Target, an RNA-binding protein from the Terrabacteria group (possibly one domain of it): MIKLEIDTPYITLQQALKLSGIIGSGGSAKAILQQNLVLVNDIPEQRRGRKLIPGDQVIVFDETLLIEKSNHEH

Starting antibody Fv: VH: QVQLQESGPGLVKPSETLSLTCTVSGGSISSYQWSWIRQPPGKGLEWIGYISLFGKTDYNPSLKSRVTISVDTAKNQFSLNLNSVTAADTAVYYCARINLKISDDGGSELVFGVWGQGTPVTVSS VL: DIVMTQSPLSLPVTPGEPASMSCRSSQSLLDGDGDIVLDWYLQKPGQSPQLLIYLASNRASGVSDRFSGSGSGTNFTLKISRVEAEDVGVYYCMQGVQVPYTFGPGTKVDIK

The predicted pose of the binder on its target:
Amino acid sequence: MIKLEIDTPYITLQQALKLSGIIGSGGSAKAILQQNLVLVNDIPEQRRGRKLIPGDQVIVFDETLLIEKSNHEH
Amino acid sequence: QVQLQESGPGLVKPSETLSLTCTVSGGSISSYQWSWIRQPPGKGLEWIGYISLFGKTDYNPSLKSRVTISVDTAKNQFSLNLNSVTAADTAVYYCARINLKISDDGGSELVFGVWGQGTPVTVSS
Amino acid sequence: DIVMTQSPLSLPVTPGEPASMSCRSSQSLLDGDGDIVLDWYLQKPGQSPQLLIYLASNRASGVSDRFSGSGSGTNFTLKISRVEAEDVGVYYCMQGVQVPYTFGPGTKVDIK
């Protein structure tokens, strides 16, 4: 399980895939999303613009991404 | 505020292994991707490689047979090993954090957002 | 490999003067989502590089609005509206579209 820390209210699914390194900077999420290879909260997701908030879970290629709020401040 | 600091020997003999460590302070190493970049004296920048959050690596093909990047989460460090060095490997070596940047229109890319101060390495007998 | 070229390699300037430099890539820098993956970094004397511009035209946090980036396809420009003494250094463009990520040779900006 990989924890993705965000300091914004959300990031998109495409952005999470880039941030984690599932896709590279020049890559596109389109192919893996269209093949139903990505689950958001256990449901297949094909929208690269799907908004992810803290607590959301993404499963792709046997990896689990957990979206978390950054704890840089209290 | 996150800070990166390279460390390792400044002098390495030809044919030996160059080993450098980047220590990350003010942030968690497990939340980002990390890269090494080098700069030969008086010359431009050359990307060496990166390591992803789950340990996937990709390297410059010119160095791929000799280079390994790894992470030590317990020490909050990541490392560069470059085997079989020659004088051509003399350079300042930088570690960098890979950051996601998002534009107002929703475009995005990965950039080298935070850099260490650099550590000079000379390959000489 | 994508070859990045820059001109001029040396750019002497006077404070208060505008400055312009160009970067060219050997192939398109559009990624699979239509984003232009072209960045500009500044390396001031004795310092590490720092990000100035990402996605061809977006200023990084804390970068003065005197800096502007533009371009598309294979041809890109960085402009400084009024050069200040702290702008001295080497400006590198970089493509992040495909491995190996490659930098241009740099444009060295100096006073005079």

The site centres on the target's helical residues Gln15, Lys18, Leu19 and Ser20, flanked by strand residues such as Ile2, Glu5 and Glu63 and a loop carrying Gly21, Ile22 and Ser25. Antibody residues take the prefix H: (heavy) or L: (light) and are numbered sequentially along each chain; unprefixed residues are the target's. All structures and binding effects are computed, not measured. The starting Fv is the first lead.

Problem: Say whether H:E109P + L:D33E raises predicted binding. H:Glu109, in CDR-H3, grazes Ser25. L:Asp33, in CDR-L1, forms a salt bridge with Lys18 and a hydrogen bond to Ser28.

Solution: It doesn't; predicted binding falls sharply, and the lead stands. No reliable complex emerges. Proline may distort CDR-H3, or the longer glutamate may fit poorly, but the two effects cannot be separated.

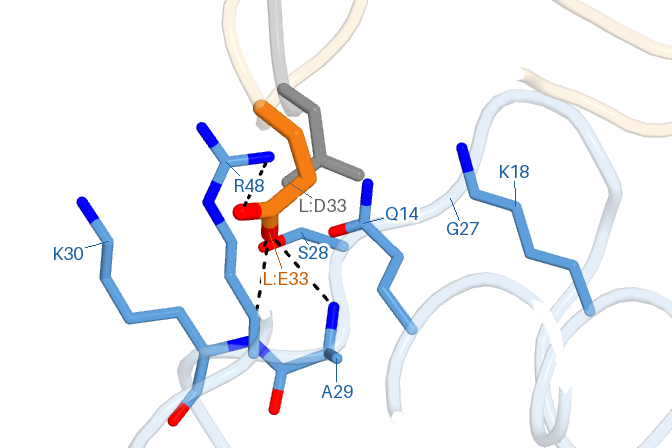
L:D33E near Lys18, Ser28 and Arg48, with the old side chain gray, the new one orange and target residues blue. Throughout, dashed lines are the polar contacts of just the one model drawn; a bond that most other predictions lack is treated as absent in the text.

Problem: Predict the effect of H:E109W + L:G96P on complex formation. H:Glu109 lightly touches Ser25, and L:Gly96, in CDR-L3, skims Ser25 and Gly26.

Solution: Complex formation is predicted to be disfavoured, so both edits are dropped. H:Trp109 rests against Lys18 and Ile23, while L:Pro96 makes no lasting contact. The bulky ring or the rigid proline may cost more than the added packing returns.

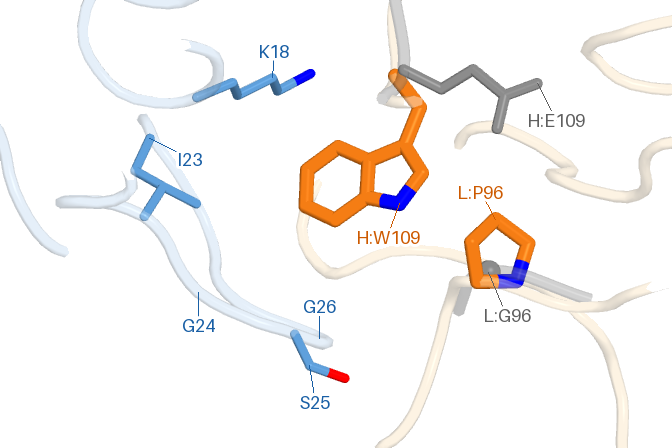
H:E109W + L:G96P with Lys18, Ile23, Ser25 and Gly26.

Problem: Is complex formation favoured or disfavoured by L:D33N + L:V97I? L:Asp33 engages Lys18 and Ser28; L:Val97, in CDR-L3, just reaches Gly26.

Solution: Neither; predicted binding is about the same, and the lead is retained. L:Asn33 hydrogen-bonds to Gln14, Arg48 and the Gly27 backbone, while L:Ile97 stays peripheral. The neutral amide's new bonds may offset the lost salt bridge.

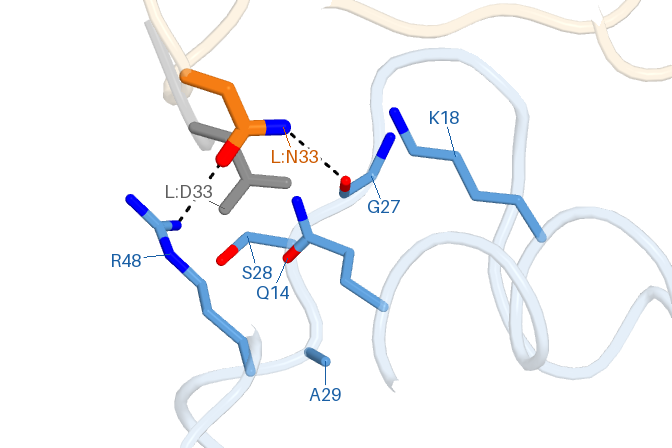
L:D33N among Gln14, Lys18, Gly27 and Arg48.

Problem: True or false: H:L110Y + L:D35E would outperform the current lead. H:Leu110, in CDR-H3, lies against Lys18 and Ser25, and its backbone hydrogen-bonds to Ser25. L:Asp35, in CDR-L1, brushes Lys18.

Solution: False; it is predicted to underperform by a wide margin and is discarded. The antibody cannot be placed with confidence. Tyrosine may be too large for the space leucine fills, though the light-chain edit could contribute.

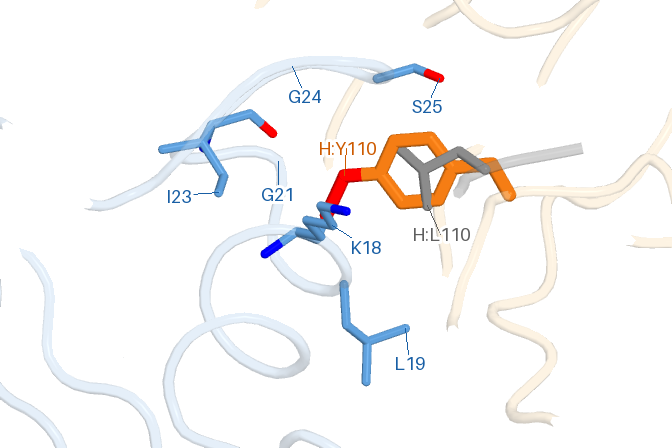
H:L110Y beside Lys18, Leu19 and Ser25.

Problem: Going by predicted binding, is H:L100I + L:Y101M worth synthesizing? H:Leu100, in CDR-H3, sits against Gln15 and Leu19; L:Tyr101, in CDR-L3, grazes Ser25.

Solution: No, it is expected to bind worse, and the lead stands. Both new residues keep their predecessors' partners, so the contacts do not explain the loss. Altered branching or removal of the aromatic ring might unsettle the loops.

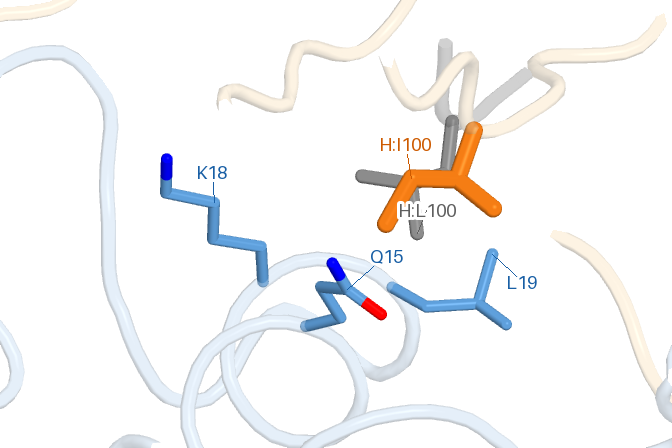
H:L100I with Gln15, Lys18 and Leu19.

Problem: Say whether H:S108T + L:Y101E raises computed binding. H:Ser108, in CDR-H3, hydrogen-bonds to Lys18 through both backbone and side chain. L:Tyr101 has only slight contact with Ser25.

Solution: It doesn't; it lowers predicted binding and is set aside. H:Thr108 keeps the Lys18 bonds and adds one to Gln14, and L:Glu101 bonds to Ser25, but H:Leu100 loses Leu19. The new polar contacts apparently fail to repay lost packing. This design and the previous one both replace L:Tyr101 and fare worse, hinting at a structural role for its ring.

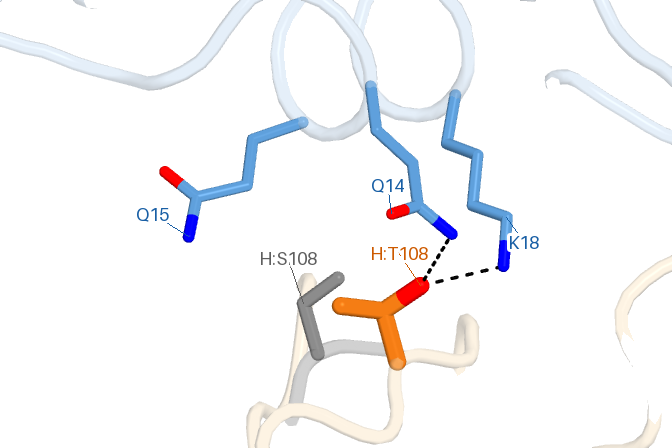
H:S108T with Gln14, Gln15 and Lys18.

Problem: Predict the effect of H:I102P + L:G96N on complex formation. H:Ile102, in CDR-H3, leans on Gln15; L:Gly96 skims Ser25 and Gly26.

Solution: Formation is predicted to be disfavoured, leaving the lead unchanged. H:Pro102 scarcely reaches Gln15, and L:Asn96 remains marginal. H:Leu100 loses Leu19, and H:Ser108 loses its side-chain bond to Lys18. These losses cluster in CDR-H3, suggesting that proline reshapes that loop.

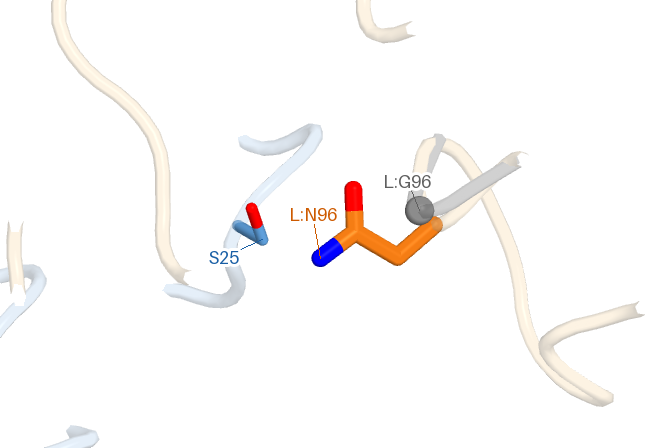
L:G96N beside Ser25.

Problem: Is complex formation favoured or disfavoured by H:S108R + L:D33T? H:Ser108 hydrogen-bonds to Lys18, while L:Asp33 pairs with that lysine's charge and bonds to Ser28.

Solution: Strongly disfavoured in the prediction, so neither edit is kept. There is no dependable bound structure. Placing a large cation beside Lys18 while removing a neighbouring negative charge plausibly causes crowding and repulsion.

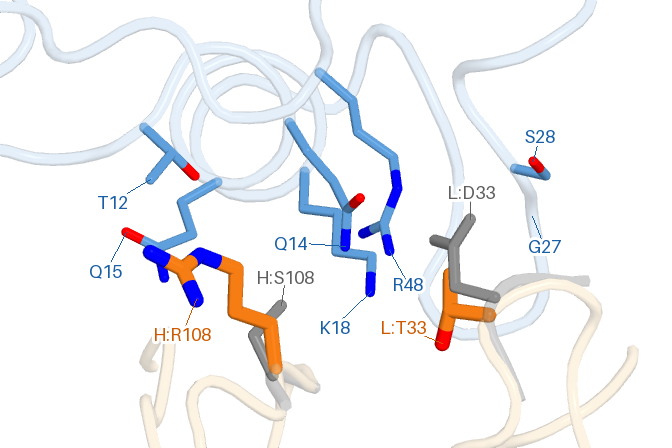
H:S108R + L:D33T laid onto the earlier design's pose, near Gln14, Lys18, Ser28 and Arg48.

Problem: True or false: H:S108L + H:L110E would outperform the current lead. H:Ser108 hydrogen-bonds to Lys18, and H:Leu110 contacts Lys18 and Ser25.

Solution: False; computed binding is far worse, and the lead stands. No trustworthy arrangement is found. Leucine cannot supply serine's hydroxyl bond, and glutamate puts charge where a nonpolar side chain packed, probably undoing the fit around Lys18.

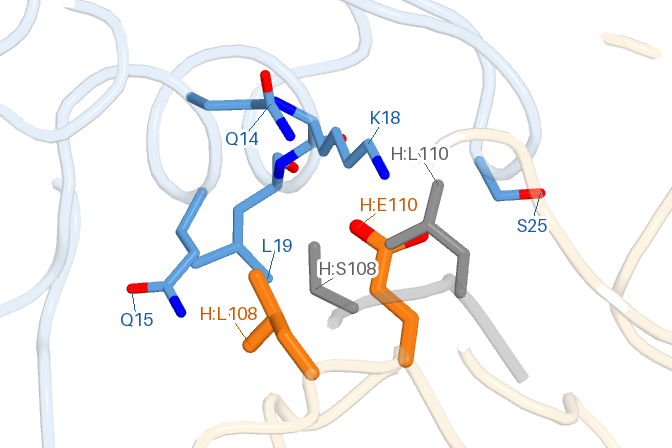
H:S108L + H:L110E around Gln15, Lys18 and Ser25.

Problem: Going by predicted binding, is L:G32S + L:G96N worth synthesizing? L:Gly32, in CDR-L1, brushes Gly26 and Ser28; L:Gly96 skims Ser25 and Gly26.

Solution: Yes, likely so: predicted binding improves, and this design becomes the current lead. L:Asn96 hydrogen-bonds to Ser25, and L:Ser32 lightly touches Gly26, Gly27 and Ser28, while L:Asp33 gives up its Lys18 salt bridge. Small polar side chains seem to suit this target loop. L:G96N made no such bond alongside H:I102P, so its value may depend on context. H:Phe54 also gains Ser20 and Leu65, but it does so in losing designs too.

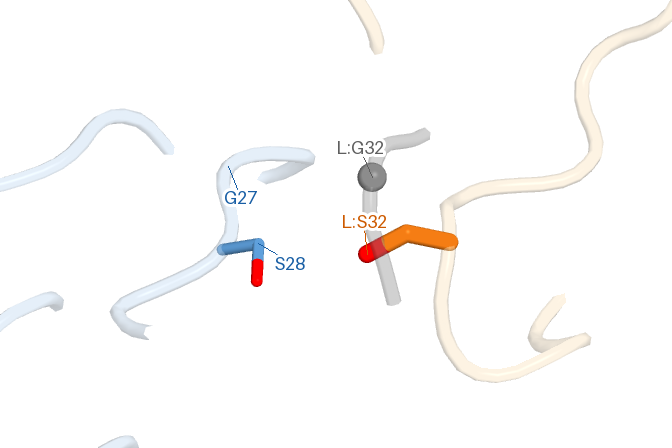
L:G32S beside Gly27 and Ser28.

Problem: Say whether H:Y32L + H:G106K raises predicted binding. H:Tyr32, in CDR-H1, grazes Glu5; the backbone of H:Gly106, in CDR-H3, hydrogen-bonds to Gln15.

Solution: It doesn't; modelled binding weakens, and the edits are dropped. H:Leu32 only brushes Leu19, H:Lys106 finds no stable partner, and H:Ser31 loses its packing against Glu5. Glycine may permit a turn that lysine resists, and tyrosine may help position CDR-H1.

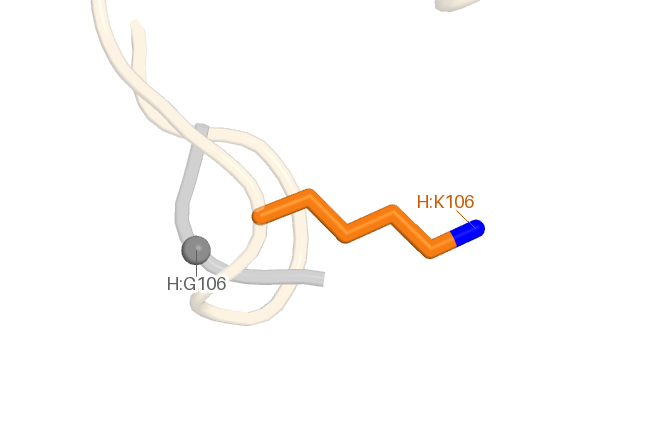
H:G106K, with no target residue close enough to be drawn.

Problem: Predict the effect of H:S31I + H:L110G on complex formation. H:Ser31, in CDR-H1, hydrogen-bonds to the Lys3 backbone and rests against Glu5. H:Leu110 engages Lys18 and Ser25.

Solution: Formation is predicted to be strongly disfavoured, so the lead remains. The bound geometry is too uncertain to read. Glycine removes the packing side chain and may loosen CDR-H3, while isoleucine lacks serine's hydroxyl.

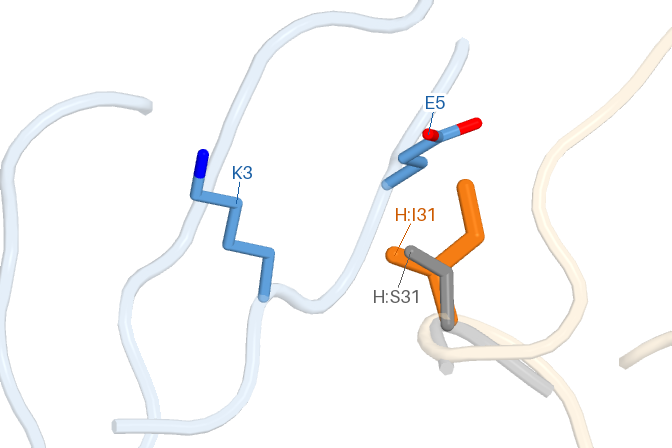
H:S31I laid onto the earlier design's pose, beside Lys3 and Glu5.

Problem: Is complex formation favoured or disfavoured by H:L53V + L:V37L? H:Leu53, in CDR-H2, nestles against Ile2 and Ser20 and shares a backbone-to-backbone hydrogen bond with Ser20. L:Val37, in CDR-L1, just reaches Ser25.

Solution: Favoured, by prediction, and both edits join the lead. H:Val53 preserves leucine's contacts, L:Leu37 grazes Ser25 and Gly26, and H:Tyr32 gains a hydrogen bond to Glu5. The smaller valine may let the heavy chain settle better, although neither edit is tested alone.

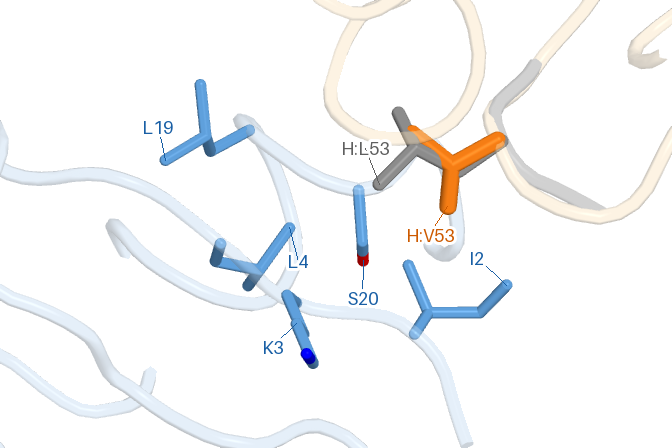
H:L53V with Ile2, Leu4 and Ser20.

Problem: True or false: H:S52T + L:D35Y would outperform the current lead. H:Ser52, in CDR-H2, skims Ser20 and Gly21; L:Asp35 now has no persistent target contact.

Solution: True; it is predicted to bind better and becomes the current lead. H:Thr52 packs against Gly21, and the L:Asn96 backbone gains a hydrogen bond to Ser25. Threonine's extra methyl may fill space beside the glycine. L:Tyr35 makes no lasting contact, so any contribution from it is probably indirect.

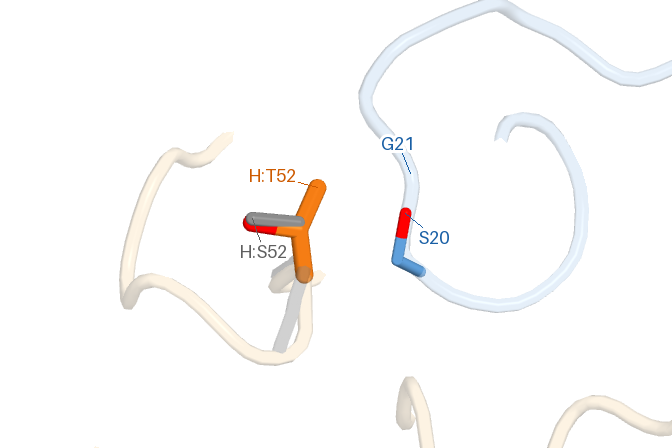
H:S52T beside Ser20 and Gly21.

Problem: Going by predicted binding, is H:F54Q + L:D33P worth synthesizing? H:Phe54, in CDR-H2, lies among Ile2, Ser20, Ile22, Glu63 and Leu65. L:Asp33 now hydrogen-bonds to Gln14 and forms a salt bridge with Arg48.

Solution: No, weaker binding is expected, and the lead stands. H:Gln54 keeps Ile2 and Glu63 and bonds to the Ser20 backbone, but loses Ile22 and Leu65. L:Pro33 merely brushes Gln14 and Arg48. A polar amide probably covers this largely hydrophobic patch poorly, and proline cannot replace aspartate's polar bonds.

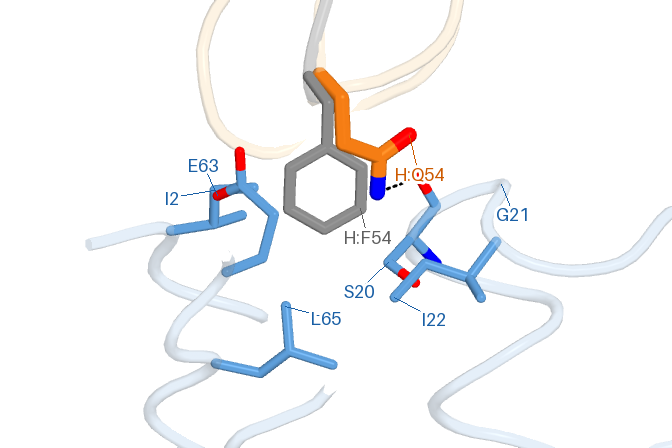
H:F54Q among Ile2, Ser20, Ile22, Glu63 and Leu65.

Problem: Say whether H:S108K + H:L110F raises modelled binding. H:Ser108 bonds to Lys18 and now rests against Gln15; H:Leu110 contacts Lys18 and Ser25.

Solution: It doesn't; predicted binding drops steeply, and the design is discarded. No credible complex results. As with the earlier arginine and tyrosine, positive charge near Lys18 and aromatic bulk in leucine's place are plausible causes.

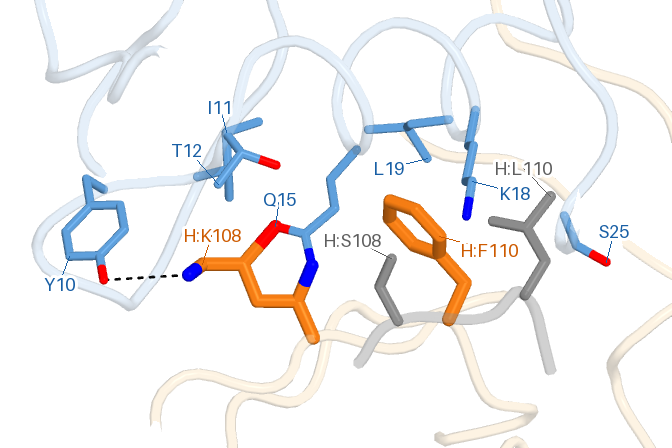
H:S108K + H:L110F near Gln15, Lys18, Leu19 and Ser25.

Problem: Predict the effect of H:S31I + H:I102L on complex formation. H:Ser31 bonds to the Lys3 backbone and touches Glu5; H:Ile102 leans on Gln15.

Solution: Formation is predicted to be disfavoured, and neither edit is kept. H:Ile31 packs against Lys3 and Glu5 without the hydrogen bond, H:Leu102 retains Gln15, and H:Tyr32 loses its hold on Glu5. The weakened polar contacts along this strand are the likely cost.

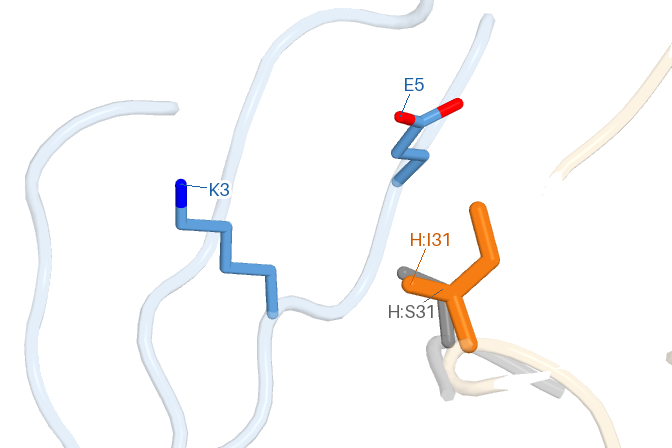
H:S31I with Lys3 and Glu5.

The best design overall carries H:S52T + H:L53V + L:G32S + L:D35Y + L:V37L + L:G96N. It is predicted to bind far better than the starting Fv, with a confidently modelled interface.

Final sequence: VH: QVQLQESGPGLVKPSETLSLTCTVSGGSISSYQWSWIRQPPGKGLEWIGYITVFGKTDYNPSLKSRVTISVDTAKNQFSLNLNSVTAADTAVYYCARINLKISDDGGSELVFGVWGQGTPVTVSS VL: DIVMTQSPLSLPVTPGEPASMSCRSSQSLLDSDGYILLDWYLQKPGQSPQLLIYLASNRASGVSDRFSGSGSGTNFTLKISRVEAEDVGVYYCMQNVQVPYTFGPGTKVDIK

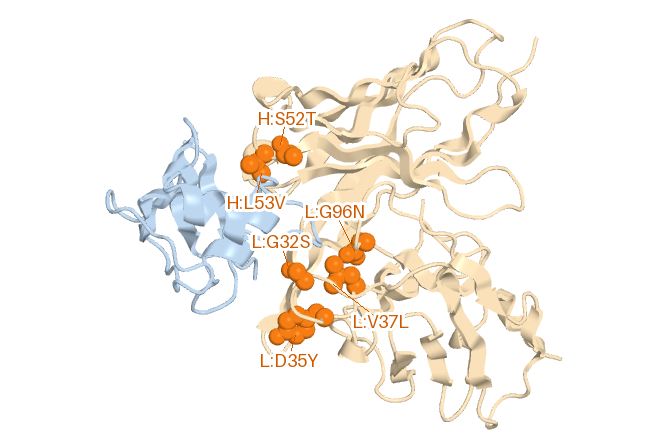
The whole final complex, with the target pale blue, the binder pale orange and side chains that differ from the start as orange spheres.

The predictions favour a binder that preserves CDR-H3 around Gln15, Lys18, Leu19 and Ser25: a small hydroxyl at H:Ser108, leucine at H:Leu110, and aliphatic packing from H:Leu100 and H:Ile102. Every design that changes H:Ser108 or H:Leu110 fares worse, although each also carries a second edit. CDR-H2 does best with aromatic H:Phe54 on the Ile2, Ile22 and Leu65 patch, supported by compact, branched H:Thr52 and H:Val53.

Around that core, the predictions favour polar partners: H:Ser31 and H:Tyr32 for Lys3 and Glu5, H:Gln33 for the backbone of Lys18 and Leu19, L:Asn96 for Ser25, and L:Asp33 for Gln14 and Arg48, where asparagine also appears tolerable. They argue against prolines in the binding loops, bulky or positive side chains beside Lys18, and giving up established packing for an extra hydrogen bond.